# Nanobody edits against UPF0251 protein Ana3638_07115

Target, the bacterial UPF0251 protein Ana3638_07115: MPRSAKCRKVCAEFDHKVFTPEDNRLGYIVLSVDELEALRLCDLEDLEQEDAAKKMGISRGTFQRILYSGRHKTVEALCDGKGILVQGGNYEITERDCHCDFGCKRCKKQP

Starting nanobody (VHH), numbered sequentially along the chain: QVQLQESGGGLVQAGGSLRLSCAASGNSVEDLDMGWYRQAPGKEREFVAAILLDGDTNYADSVKGRFTISRDNAKNTVYLQMNSLKPEDTAVYYCASLVDNYWGQGTQVTVSS

The predicted pose of the binder on its target:
């Protein structure tokens, strides 16, 4: 079991995993589930990075690396007309932990 | 190098069914995110269904509940079961590996009303 990447807690279920532009001949960018969760917490739910990192159970430094990778991939897909495939990553689903003190707007369970 | 060969297309009446096959060579389908796409005349190629490495499946809204993607690792083949076919399903159907961007040559499906 590798210890180089901590298992990231993800409290949202991402049901839509394949995003395809009108012309999908340029292939897909793989966006990992933990990258999408970082984007969701910081860029959709507007949490500060420190709070988002705590919710994911990782250090702020680790969170920032995941966030910046996710941002780069998302923008690359949009700018280059590539699809996005949501797949992989080192994570676990923590629906019971979605009752959090951070005011997350899209947690599947209410406090 | 991965080569993909589609088969099973043809003419079918509305409400009918077809099963498309995509035989792969050069790599195992269990190691690839695989999908089906279709292109109707004068339209852009569009996503139909995908089966991912973990076995999870994804469908375009227009085919949910009617189409089923599956794979048989022993035969190194991906299938698309198409039920309750409609004239708007008429298109050339392509098998593809999503991340690696390999494509088959396509098989024609024509649904008559």

All structures and binding effects described here are computed predictions, not laboratory measurements.

## Trial 1: N58Y+V99P

N58Y+V99P, in the binder's CDR2 and CDR3, is predicted to diminish binding relative to the starting design, which stays the reference. The edits add an aromatic ring and remove a backbone hydrogen-bond donor. Neither design is placed reliably on the target, so contacts cannot explain the result.

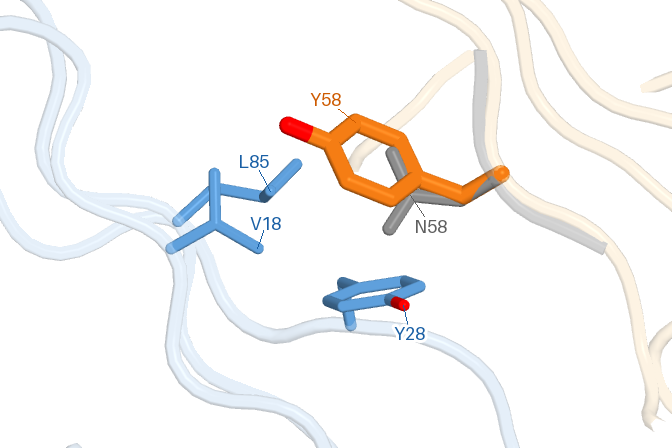
N58Y near target V18, Y28 and L85, with the old binder overlaid on the new pose (old side chain gray, new orange, target residues blue). The close-ups each come from a single predicted structure, whose polar contacts are dashed; a bond that most other predictions lack is treated as absent in the text.

## Trial 2: L52D+D56N

With L52D+D56N, the binder is expected to bind more weakly. The pair moves a negative charge within CDR2 at the cost of a hydrophobic side chain, and the binding position remains uncertain.

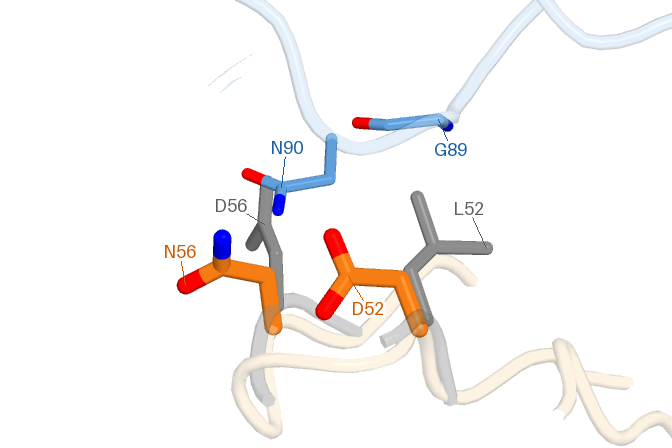
L52D+D56N near target G89 and N90, with the old binder overlaid on the new pose.

## Trial 3: L53F+D56P

L53F+D56P is inferior by the score. CDR2 gains a ring and a backbone constraint and loses a charge, but no dependable interface emerges.

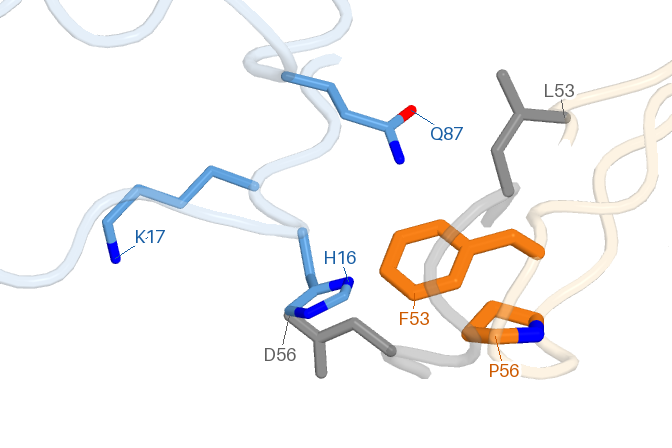
L53F+D56P near target H16, K17 and Q87.

## Trial 4: L52T+N58Y

The model rates L52T+N58Y less likely to bind than the reference. CDR2 position 52 becomes smaller and more polar, and the pose is again unresolved. Y58 has now featured in two unfavorable pairs, though never alone.

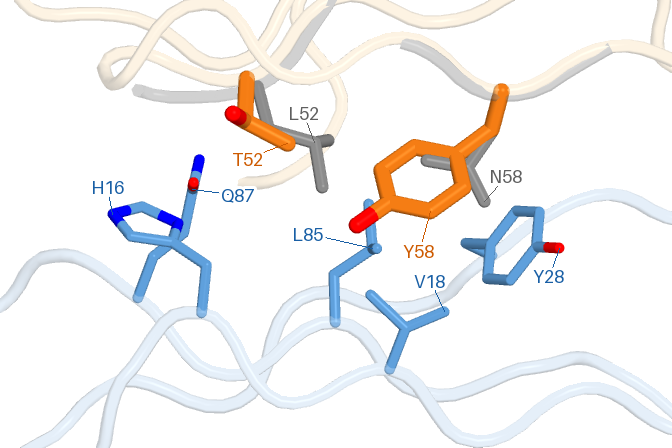
L52T+N58Y near target H16, V18, Y28, L85 and Q87, with the old binder overlaid on the new pose.

## Trial 5: L52H+D56E

L52H+D56E is expected to reduce affinity. In CDR2, a polar ring replaces leucine and the acidic side chain lengthens by one carbon. No trustworthy contacts are available to show which matters.

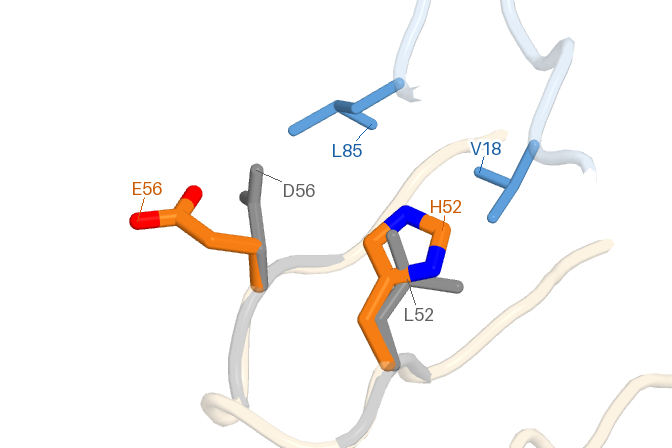
L52H+D56E near target V18 and L85, with the old binder overlaid on the new pose.

## Trial 6: V29I+L53R

V29I+L53R leaves predicted binding about the same. A slightly larger hydrophobic residue in CDR1 and a positive charge in CDR2 do not settle the pose, and neither is kept.

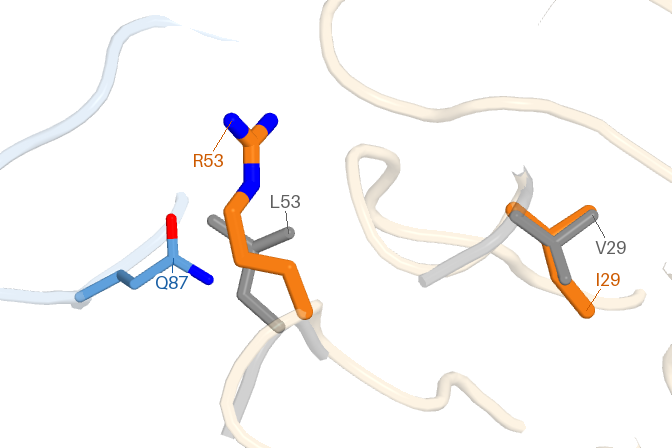
V29I+L53R near target Q87.

## Trial 7: L53E+L98I

The L53E+L98I variant is predicted to bind more weakly. It adds a negative charge to CDR2 and moves a side-chain branch closer to the CDR3 backbone. Its placement is too uncertain to suggest a cause.

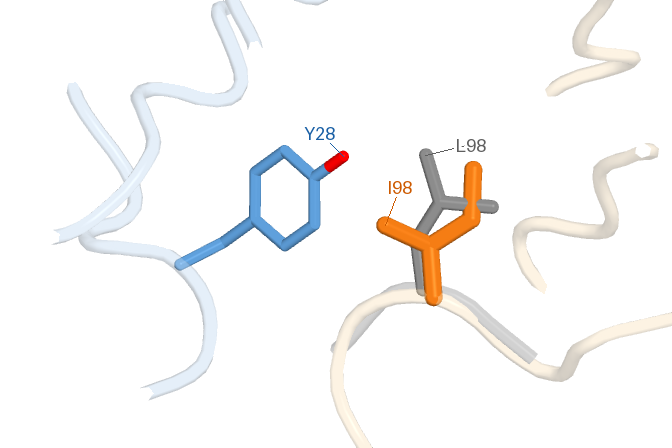
L98I near target Y28, with the old binder overlaid on the new pose.

## Trial 8: A50N+V99T

A50N+V99T is less likely to bind, by the model. Small nonpolar residues in CDR2 and CDR3 become polar, with no well-defined interface in which to assess their hydrogen bonding.

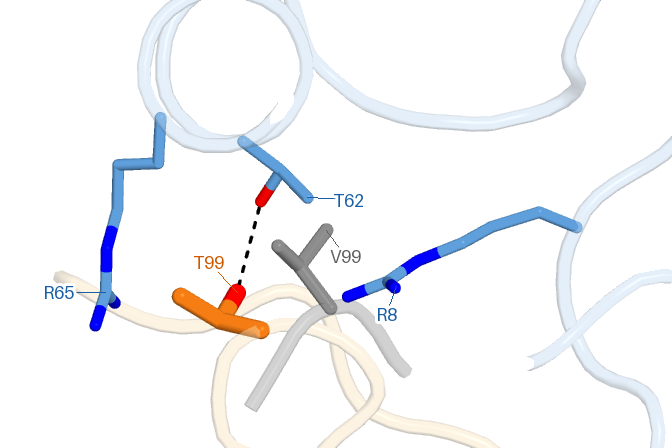
V99T near target R8, T62 and R65, with the old binder overlaid on the new pose.

## Trial 9: D33L+L52H

D33L+L52H scores as inferior to the reference. An acid in CDR1 becomes hydrophobic, and the pose stays in doubt. Every pair replacing the binder's L52 so far has fared worse, which hints that leucine suits this position without isolating its effect.

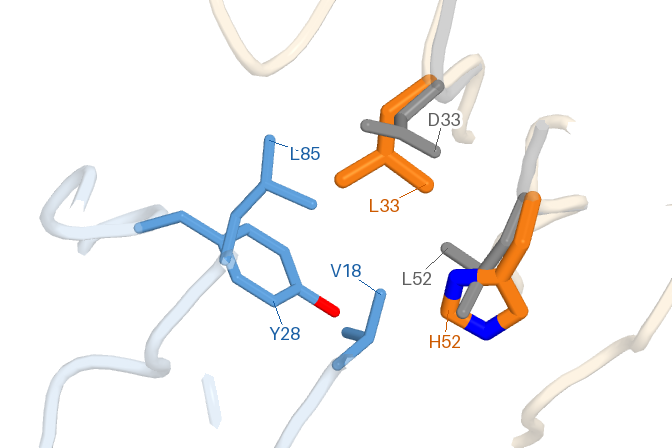
D33L+L52H near target V18, Y28 and L85, with the old binder overlaid on the new pose.

## Trial 10: L98F

On its own, L98F is predicted to diminish binding. A rigid aromatic ring apparently suits this CDR3 position less than leucine, although no reliable contacts show why.

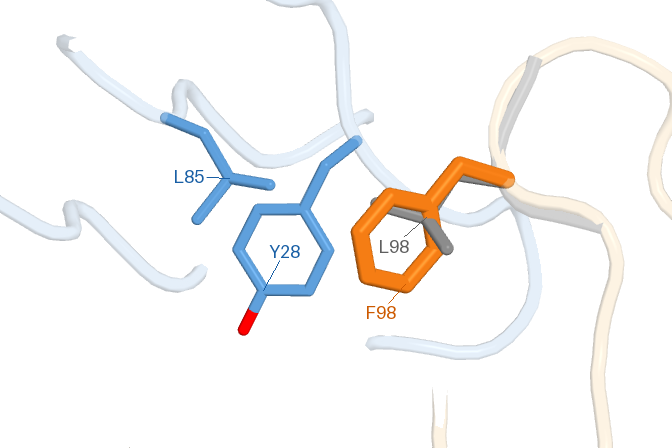
L98F near target Y28 and L85, with the old binder overlaid on the new pose.

## Trial 11: D56N+N58Q

Affinity is expected to fall with D56N+N58Q. CDR2 loses a negative charge and gains a longer amide, still without a convincing pose. The starting design remains the reference.

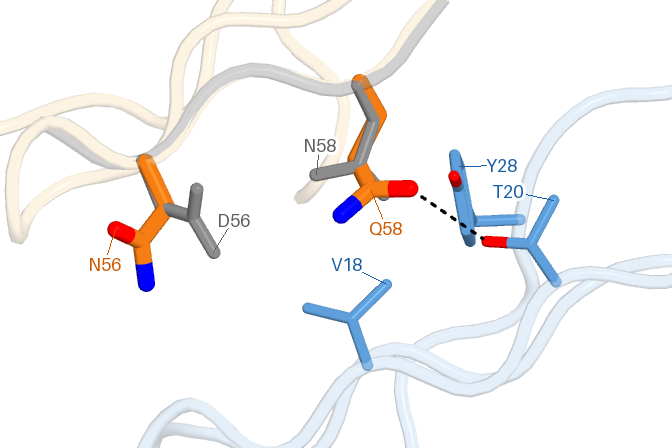
D56N+N58Q near target V18, T20 and Y28, with the old binder overlaid on the new pose.

## Trial 12: D33Q+L98M

D33Q+L98M is expected to enhance affinity and becomes the reference. The binder now has a well-defined pose. Q33 in CDR1 rests against the target's strand residues L85 and Q87. M98 in CDR3 lies against target Y28 and L85, and its backbone hydrogen-bonds to that of Y28.

A neutral glutamine plausibly sits beside leucine more easily than a charged aspartate does. Unbranched, flexible methionine may also fit this hydrophobic patch better than the leucine, isoleucine or phenylalanine tried there. Because the edits arrive together, neither can be given the credit.

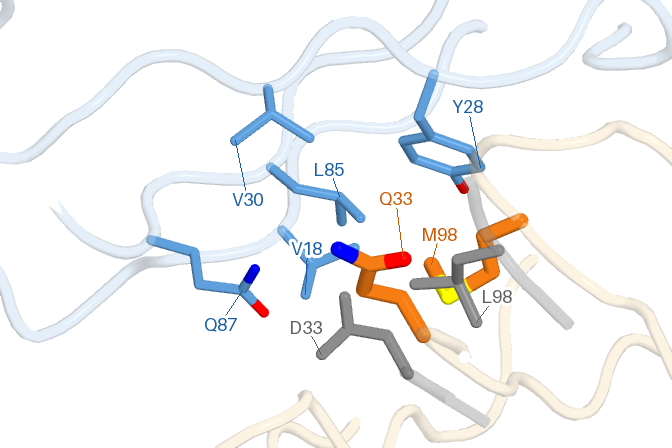
D33Q+L98M near target V18, Y28, V30, L85 and Q87.

## Trial 13: N101S

N101S, in CDR3, is predicted to bind far more tightly and is carried forward. The binder's N101 hydrogen-bonds to the backbone of target R25 and G27 and touches L26 and G27. The smaller S101 keeps only the G27 bond and the L26 contact.

The added contacts appear in the binder's framework. Y37 shifts its packing from target Y28 to L26, while R45 and F47 gain backbone hydrogen bonds with target N24. Serine probably lets this target loop settle against the framework while still holding it with a hydrogen bond.

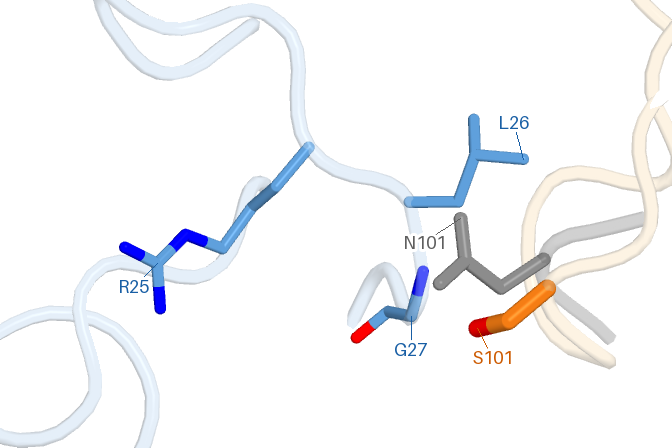
N101S near target R25, L26 and G27.

## Trial 14: L52F+S101I

L52F+S101I is expected to reduce affinity sharply. In CDR2, L52 contacts target K17, L85 and Q87, whereas F52 trades L85 for V18. I101 touches target R25, L26 and G27, but has no hydroxyl to bond to the G27 backbone.

Binder Y37, R45 and F47 lose their respective contacts with target L26, N24 and T20. Binder W103 now meets target N24, and binder E44 comes against the like-charged target E22. The extra bulk may displace the loop, though the two edits cannot be separated.

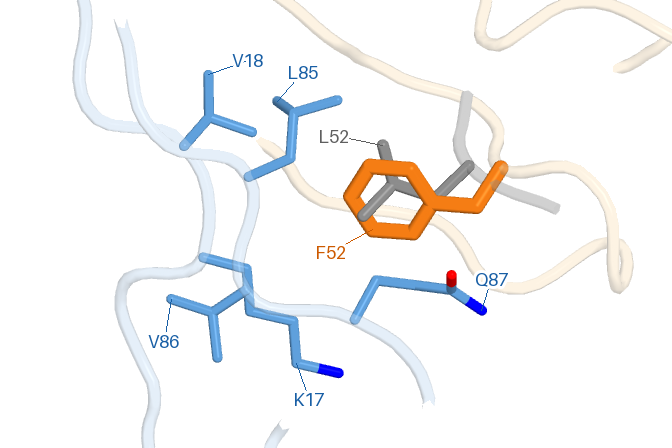
L52F near target K17, V18, L85, V86 and Q87.

## Trial 15: L53P+S101G

By the model, L53P+S101G is much less likely to bind, and the pose becomes unreliable. In the reference, binder L53 only grazes target Q87, while S101 engages target L26 and G27. Glycine removes the hydrogen-bonding side chain, suggesting that small size alone is insufficient at 101. Proline could also distort CDR2, so the cause remains open.

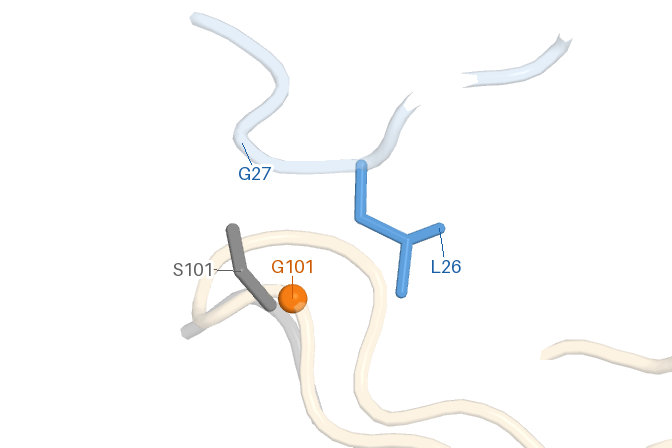
S101G near target L26 and G27, with the variant overlaid on the earlier design's pose.

## Trial 16: N58Y+M98L

N58Y+M98L is predicted to bind more weakly than the reference. Binder Y58 contacts target K17 and V18, as N58 does. Binder L98 retains methionine's packing on target Y28 and L85 and its backbone bonds with G27 and Y28.

The losses lie elsewhere: binder F47 no longer rests on target T20, nor binder D56 on target K17. Tyrosine may crowd this loop, or leucine may fit less closely, but the unchanged partners at the edited positions do not distinguish these possibilities.

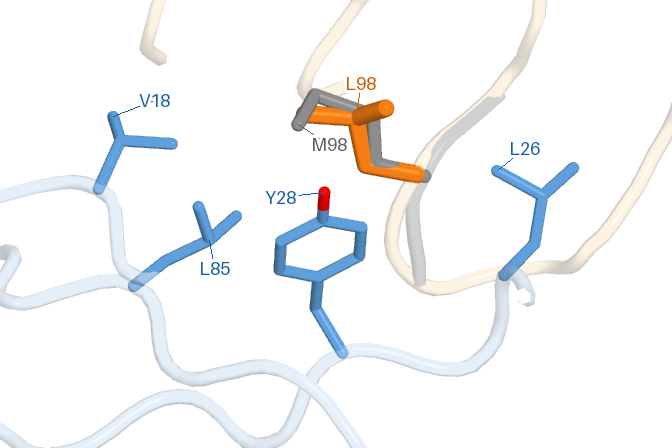
M98L near target V18, L26, Y28 and L85.

## Trial 17: L53K+N58A

L53K+N58A, both in CDR2, is predicted to boost binding and is kept. Like the leucine it replaces, K53 only brushes target Q87. A58 retains the contact with target V18 but gives up K17, and binder D56 also stops packing against K17.

A methyl group may suit the nonpolar V18 better than an amide or a bulky tyrosine, and lysine may suit a peripheral position better than leucine. The contacts do not clearly explain the gain, and neither edit is tested alone.

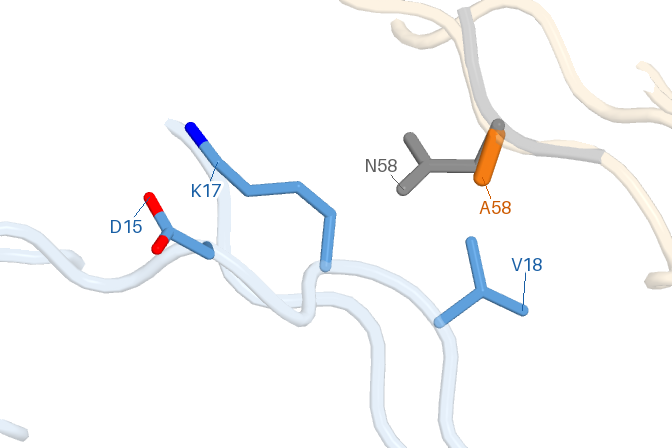
N58A near target D15, K17 and V18.

## The best design and what the target favors

The best design carries D33Q+L53K+N58A+L98M+N101S. It is far superior to the start by the score, and its interface is predicted with confidence.

Final sequence: QVQLQESGGGLVQAGGSLRLSCAASGNSVEDLQMGWYRQAPGKEREFVAAILKDGDTAYADSVKGRFTISRDNAKNTVYLQMNSLKPEDTAVYYCASMVDSYWGQGTQVTVSS

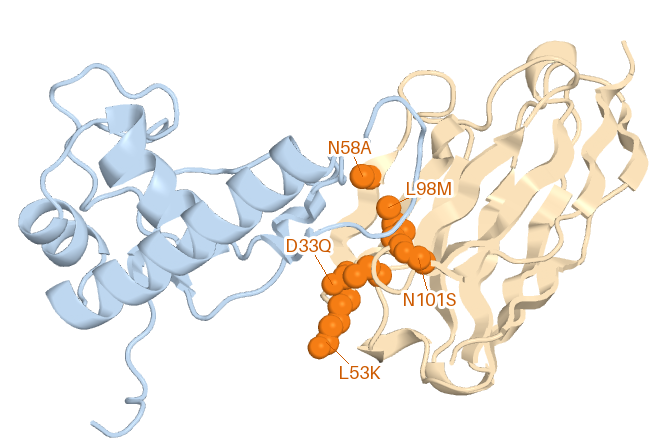
The final complex, with the target pale blue, the binder pale orange and side chains that differ from the start as orange spheres.

The predictions favor a binder that holds the target's N24–Y28 loop with both CDR3 and framework. Binder Y37, A96, S101 and W103 surround target L26, while R45 and F47 make backbone hydrogen bonds with target N24. Binder M98 pairs with the backbone of target G27 and Y28, and that tyrosine also meets binder V99 and hydrogen-bonds to Y37. Position 101 has the clearest preference: a small polar side chain that can bond to the target's G27 backbone.

At the target's L85–Q87 strand, the predictions favor a flexible hydrophobic residue at binder position 98, leucine at 52 and a neutral amide at 33. All three pack on L85, and Q33 hydrogen-bonds to Q87, which L52 and D54 also touch. At the target's K17–V18 loop, the favored design has an acid at 56, forming a salt bridge with K17, and a small residue at 58, which joins F47 against V18. These preferences rest largely on paired edits and the final contacts.

The predictions argue against phenylalanine at binder position 98 and, with the uncertainty of paired edits, against isoleucine or glycine at 101, tyrosine at 58, and replacing L52 or D56. They also suggest avoiding changes that pull the target loop off the framework or bring binder E44 close to target E22.